Minibinder design against a DUF563 domain-containing protein

The binder covers a surface of strands, loops and short stretches of helix on a DUF563 domain-containing protein from an Actinomycetota bacterium. Aromatic and methionine side chains lie there among charged residues.

Target sequence: MTFGHWLTEELVSLYVHEMSGFTGKYVIDDRHGEGLPSFVNESLVLLGIGDDRLITKLNGPTRFRSVTYAPVITHDFAAVYPDVYLGYREWMYAAAGVSEPTGGRRIWLARDQRLSGGRSGLINEDEVRELIERHGFEIEDPGQLPFADQIRMMADVSVWAGAHGSAARNALFMPRRSTVIECFSPYLANKSNSAYFRLLQHDYRMIMMETAYDDYPWGVEVFVDIEHLALILDGLDND

Starting binder sequence: MSEKEEKKLLKELKEIRKLVKKLEKKKQSGKYSPTDIPFDALDIVQMLKEVFESSDGNKKVRKEIKKILKELQKVL

Backbone model:
């Protein structure tokens, strides 16, 4: 279970149950006894879902008095049920103490390479840093923030940029019609984040990252097209 | 990979390349919202990813995918 799947799929299902008046227990996989990820525990605490509402270990066949299911929620669900996702967004804002998303900040998503499994990062990272800092970007690592602070931060963000990943689903909590700049590796790219950009009518820009290799395996070093990024950022400053 | 399977994938890549050329023409026309280009490009990337996953390491297919990606990059 990844942060992006938790944020936009599992937690949305929990929202639907809570809004229906469900008071029973949730079954959440503890990943073979490893314990729940911090973003799971922090979000449940934020929403007032205590341990008495959780079943995290099933040690064999288990009989339940009754079971309630939500439909399987996928990233496409935001395209089909936009009002559910907009209500979920407002629910999370209320829990995090956000009364109105105001924007104004420009954030580049930094990734801790240890958290990314040692996969190669951006080879021309220093050039990218120099460029984005000249354009007023702050560099943030969402993995270093408590869950509620990620929501609060995104409510203040008008321009989000970074490599494609599950953390880009935080764009759900940006002000409507904000700007999103995604840097893609073609072989890792998918449309899973685009539903949230469409839902909020974000101005979406794509930068294709390049490798020098004929074979595009996981972890190959990549470059951001600096000229393309500069063109986009200059355009934003003149708007 | 059989010679027949290789030819099938290369034929699919020729059709995908036509989509890249169509996207380039849309961008040049000025009748297209700048934000719509990335969404159409993602469809093309997904098609290329599916061909790549089917290529089973075939070097000829992978080279052609790289060429199409370079052409798409120039459109973006």
């Amino acid at each position: 279970m990844t942060f992006g799947h938790w944020l936009t799929e599992e937690l949305v299902s929990l929202y639907v149950h809570e809004m229906s008046g469900f008071t029973g227990k949730y079954v959440i996989d503890d990943r073979h006894g490893e314990g729940l990820p911090s973003f799971v525990n922090e979000s449940l605490v934020l929403l007032g879902i205590g341990d008495d509402r959780l079943i995290t270990k099933l040690n064999g066949p288990t009989r339940f008095r009754s079971v309630t299911y939500a439909p399987v929620i996928t990233h496409d669900f935001a395209a089909v049920y936009p009002d559910v996702y907009l209500g979920y967004r407002e629910w999370m804002y209320a829990a995090a103490g956000v009364s109105e998303p105001t924007g104004g900040r420009r954030i580049w998503l930094a990734r801790d390479q240890r958290l990314s499994g040692g996969r190669s990062g951006l080879i021309n990272e220093d050039e990218v840093r120099e460029l984005i800092e000249r354009h007023g970007f702050e560099i943030e690592d969402p993995g270093q923030l408590p869950f509620a602070d990620q929501i609060r931060m995104m409510a203040d963000v008008s321009v989000w940029a970074g490599a494609h990943g599950s953390a880009a689903r935080n764009a759900l909590f940006m002000p409507r019609r904000s700007t999103v700049i995604e840097c893609f590796s073609p072989y890792l790219a998918n449309k899973s984040n685009s539903a949230y950009f469409r839902l909020l009518q974000h101005d979406y820009r794509m930068i294709m990252m390049e490798t020098a290799y004929d074979d595009y395996p996981w972890g190959v070093e990549v470059f951001v097209d600096i000229e393309h990024l500069a063109l986009i950022l200059d355009g934003l400053d003149n708007d | 990979m059989s010679e027949k399977e290789e030819k099938k994938l290369l034929k699919e890549l020729k059709e995908i390349r036509k989509l890249v050329k169509k996207l380039e023409k849309k961008k040049q026309s000025g009748k297209y919202s700048p934000t719509d280009i990335p969404f159409d490009a993602l469809d093309i990337v997904q098609m290329l990813k599916e061909v790549f996953e089917s290529s089973d390491g075939n070097k000829k297919v992978r080279k052609e995918i790289k060429k199409i990606l370079k052409e798409l990059q120039k459109v973006l």

The 76-residue binder meets this surface mainly through its second and third helices. Below, positions up to 76 belong to the binder and all higher numbers to the target. All structures and binding effects are computational estimates that experiments would have to confirm. Each step applies one or more swaps to the running best, initially the starting binder, and is compared with it.

1. With V45Y/K66F/K70R, predicted binding is weaker. Beforehand, V45 in helix 2 rests against target P186, while K66 and K70 in helix 3 form salt bridges with D214 and E210. The variant cannot be placed reliably, so its contacts are unknown. Phenylalanine cannot pair with an aspartate, and tyrosine adds bulk and a hydroxyl, but no single swap can be blamed. All are dropped.

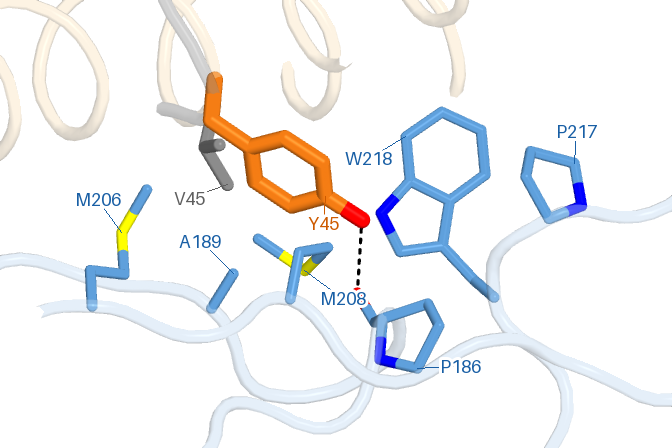
V45Y near target P186, A189, M206 and M208, with the old side chain in gray, the new one in orange and target residues in blue. The close-ups each come from a single predicted structure, whose polar contacts are dashed; the discussion ignores those that don't recur across predictions.

2. A41Y/L42H is predicted to impair binding severely. In helix 2, A41 only grazes target M206, whereas L42 nestles among F184, K191, Y204 and M206. The model finds no dependable pose for the variant. A polar histidine may suit this largely hydrophobic site poorly, and tyrosine may crowd its neighbors. Neither is kept.

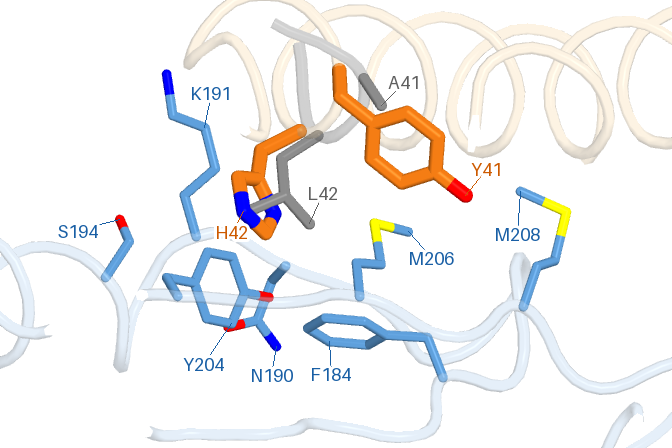
L42H and A41Y, laid onto the earlier design's pose, near target F184, K191, Y204 and M206.

3. K70Q/L72V leaves predicted binding about the same. In helix 3, Q70 gives up the salt bridge to target E210, and the shorter V72 still reaches M208. L42 also loses touch with K191. The K70 charge pair appears dispensable, perhaps because exposed charges are already well solvated. The running best stays.

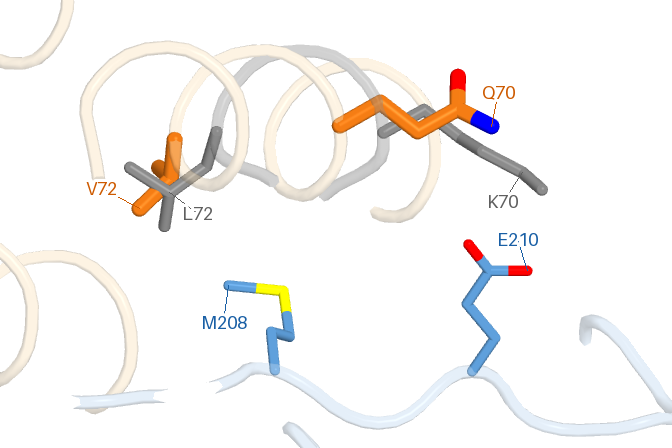
L72V and K70Q with target M208 and E210.

4. For I65V, the predicted effect is neutral. I65 in helix 3 just brushes target Y187, and valine, one carbon shorter, makes no lasting contact. Elsewhere, K49 reaches W218, F52 meets P217 and Q73 hydrogen-bonds to E210, without a net benefit. Position 65 seems peripheral, and the swap is set aside.

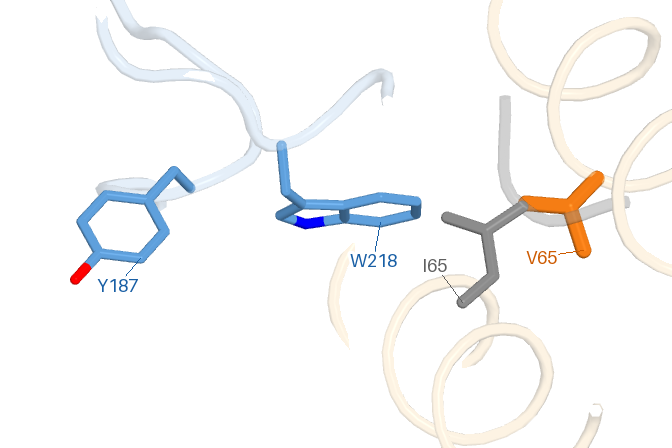
I65V beside target Y187 and W218.

5. The modelled interaction gets weaker with K66S/L76K. Serine cannot reproduce the salt bridge from K66 to target D214, and lysine puts a charge at the binder's last residue, where leucine lies against M206 and M208. Either could matter, but the variant's placement is too uncertain to tell. Both are discarded.

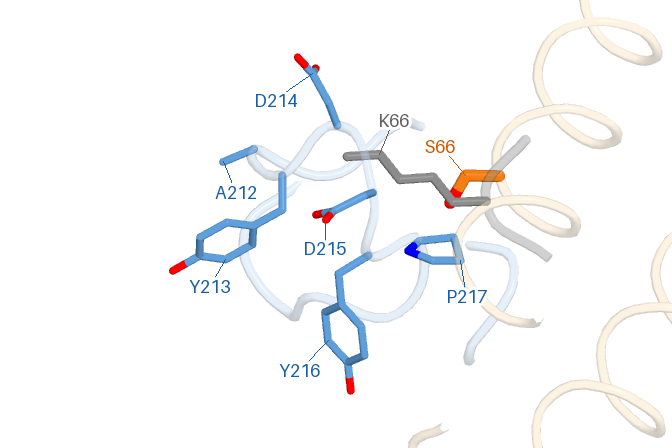
K66S near the target loop containing D214, D215 and Y216.

6. F39W makes little difference to predicted affinity. Tryptophan keeps the phenylalanine's contacts from helix 2 to target S194, R198 and Y204, and adds F197. T35 gains a hydrogen bond to the Y204 backbone and V45 reaches A189, while K70 loses E210. The site seems to accept a larger ring without rewarding it, so F39 stays.

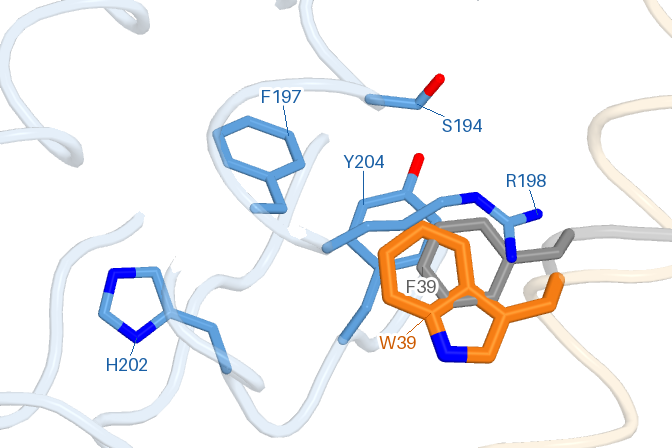
F39W among target S194, F197, R198 and Y204.

7. Q73K is expected to enhance affinity. Like glutamine, lysine at this helix 3 position lies against target M208, but it also forms salt bridges with E210 and D225. Its hydrocarbon stem and positive tip plausibly suit a methionine flanked by acids. K70 gives up E210, and Q46 gains a hydrogen bond to the K191 backbone. This becomes the running best.

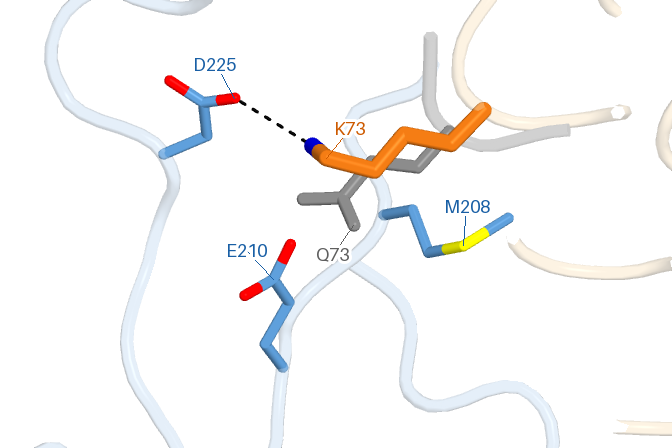
Q73K with target M208, E210 and D225.

8. With S29A/V45F, predicted binding is essentially unchanged. Position 29, in helix 1, has no lasting target contact as either residue. V45 touches F184 and P186, and phenylalanine extends this to A189, M206 and M208. However, F39 loses F197, and Q46 loses both N190 and its hydrogen bond to K191, which may offset the better filling. The pair is not carried forward.

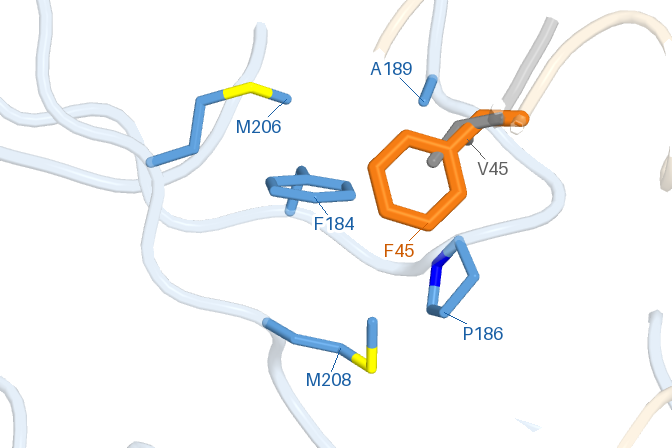
V45F among target F184, P186, A189, M206 and M208.

9. Predicted binding is much weaker for F39I/L42N/L76Y, and the variant has no trustworthy pose. The swaps remove the ring that meets target F197, R198 and Y204, put a polar amide where leucine meets Y204 and M206, and enlarge the terminal residue beside M208. As in step 2, a polar residue at 42 accompanies a large predicted loss, though it is never tested alone. The running best is unchanged.

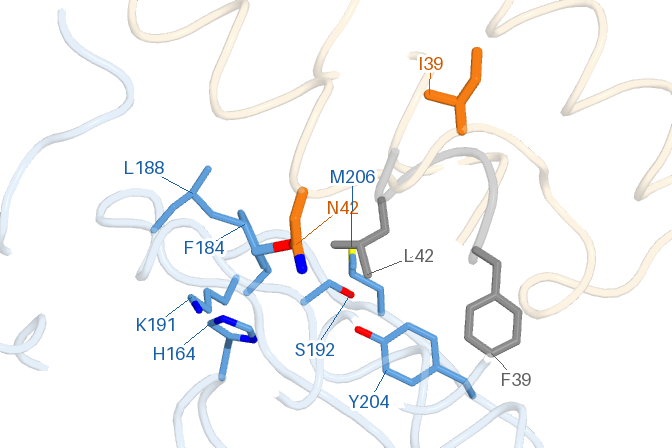
L42N and F39I near target F184, K191, Y204 and M206.

10. For V45F/K49S/L69Q, the predicted effect is strongly positive. F45 fills the same hydrophobic patch as in step 8. In helix 2, S49 gives up the lysine's contact with target Y187 but keeps a hydrogen bond to the A189 backbone and sits close against that residue. In helix 3, Q69 retains the leucine's contact with M208, touches Y187 and hydrogen-bonds to the P186 backbone. Since V45F brought no predicted gain in step 8, the benefit probably depends on one or both polar swaps, perhaps together with the ring. All three enter the running best.

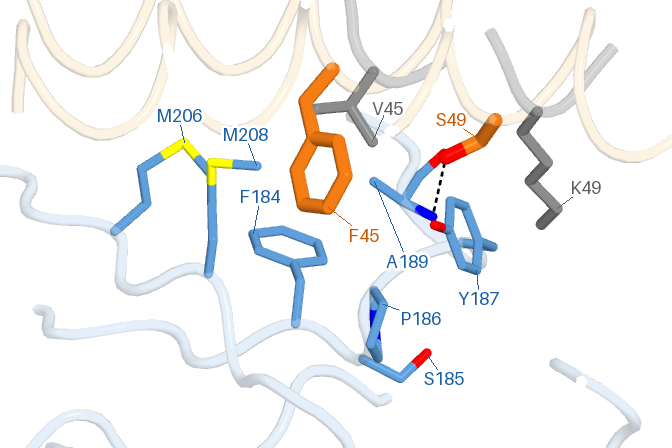
V45F and K49S beside target F184, P186, Y187, A189 and M208.

11. Q46M is expected to reduce affinity. Methionine in helix 2 still lies along target A189, N190 and K191, but its side chain cannot replace the glutamine's hydrogen bond to the K191 backbone. Covering this loop without a polar partner for its backbone is the likely cost. Q46 is retained.

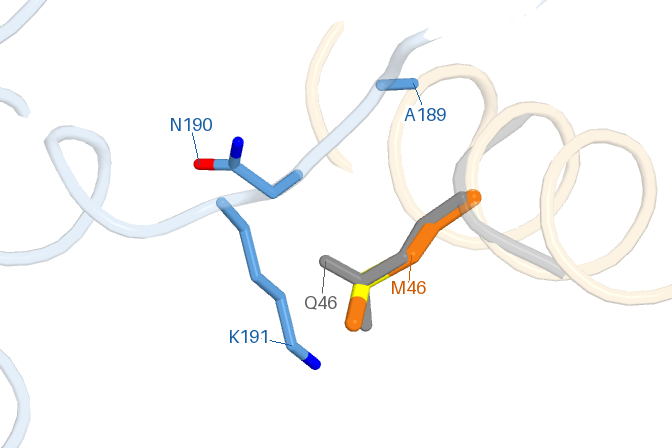
Q46M against target A189, N190 and K191.

12. P38H/F52L is predicted to improve binding. Both positions are in helix 2. H38 keeps the proline's contacts with target Y204 and R205 and adds a hydrogen bond to the M206 backbone. L52 still meets Y187, and also touches Y216 and hydrogen-bonds to it through its own backbone. P34 now reaches R205 and T35 hydrogen-bonds to D203 and R205, while K66 loses its salt bridge to D214. The credit cannot be divided, and both swaps are carried forward.

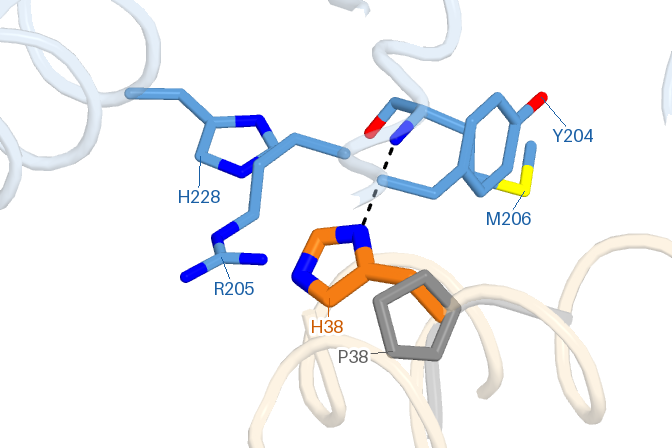
P38H beside target Y204, R205 and M206.

13. The modelled interaction holds roughly steady with H38M/L52V. M38 stays against target Y204 and R205 without the hydrogen bond to M206, and V52 keeps Y187 but loses Y216. T35 loses its bond to D203 and F45 its contact with M206, while S49 gains L188 and the L76 backbone bonds to H228. The new bonds at 38 and 52 therefore seem not to explain step 12 by themselves. Removing the proline or the bulky phenylalanine may matter more. H38 and L52 stay.

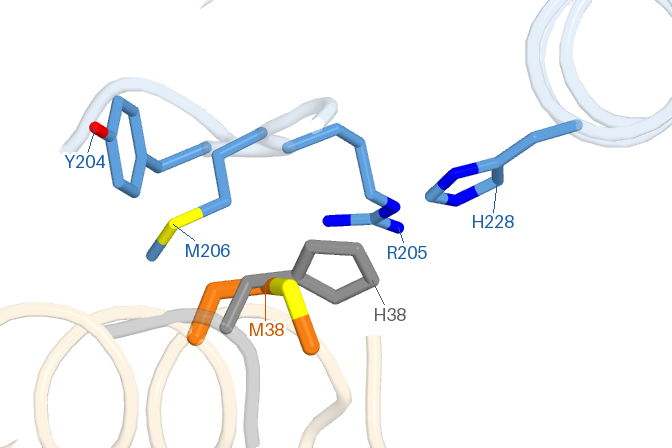
H38M near target Y204, R205 and M206.

14. F39Y/L52A/L76Y has no clear effect on predicted binding. Y39 keeps target R198 and Y204 but loses S194 and F197, and A52 keeps only Y187. Y76 trades side-chain contact with M208 for hydrogen bonds to the M206 and M208 backbones, and K66 replaces R62 as the partner of D214. Gains and losses may cancel. Tyrosine at 76 is tolerated here, pointing toward the other swaps in step 9. Nothing is kept.

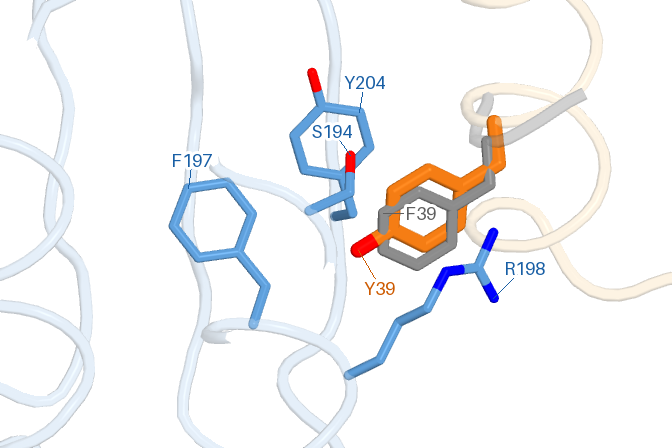
F39Y with target S194, F197, R198 and Y204.

15. After F45M/Q46E, predicted affinity is much as before. M45 keeps target A189, M206 and M208 but no longer reaches F184 or P186. E46 preserves the hydrogen bond to the K191 backbone and adds a salt bridge to that lysine, while S49 loosens against A189 and L76 loses M208. The charge pair may compensate for the reduced packing. The running best stands.

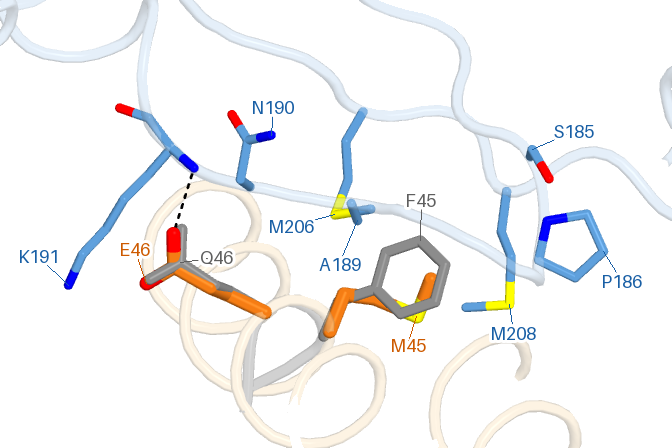
F45M and Q46E near target P186, A189, K191, M206 and M208.

The best design overall comes from step 12 and carries P38H/V45F/K49S/F52L/L69Q/Q73K. Its predicted binding is much stronger than that of the starting binder, and its interface is modelled with confidence.

Final binder sequence: MSEKEEKKLLKELKEIRKLVKKLEKKKQSGKYSPTDIHFDALDIFQMLSEVLESSDGNKKVRKEIKKIQKELKKVL

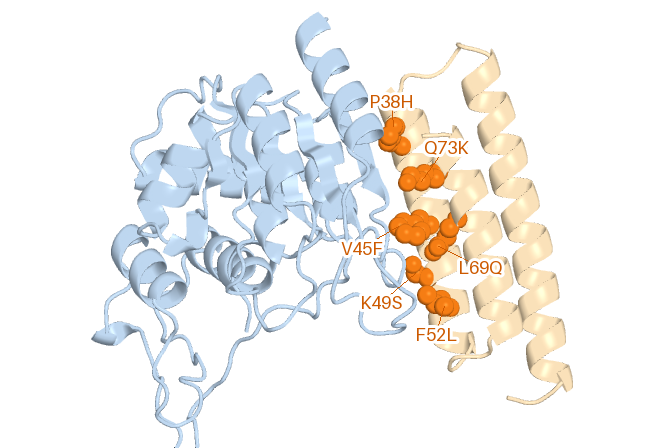
The final complex, with the target in pale blue, the binder in pale orange and side chains that differ from the start as orange spheres.

For this target, the predictions favor a hydrophobic center on helix 2: leucine at 42 against F184, Y204 and M206, an aromatic ring at 39 beside R198 and Y204, and phenylalanine at 45, or methionine when paired with E46. L72 and L76 extend the cover over M208.

Around that center, they favor polar side chains that meet the target's loop backbone: glutamine or glutamate at 46 for K191, and serine at 49 with glutamine at 69 for A189 and P186. Lysine at 73 suits the acidic E210 and D225. Histidine or methionine at 38 with a smaller aliphatic residue at 52 is preferred to the starting proline and phenylalanine, while positions 65 and 70 appear to contribute little.

The predictions argue against methionine at 46 and, less firmly because the swaps came in groups, against polar residues at 42 and lysine at 76. Extra bulk that only adds contacts, as with tryptophan at 39, brings no predicted gain.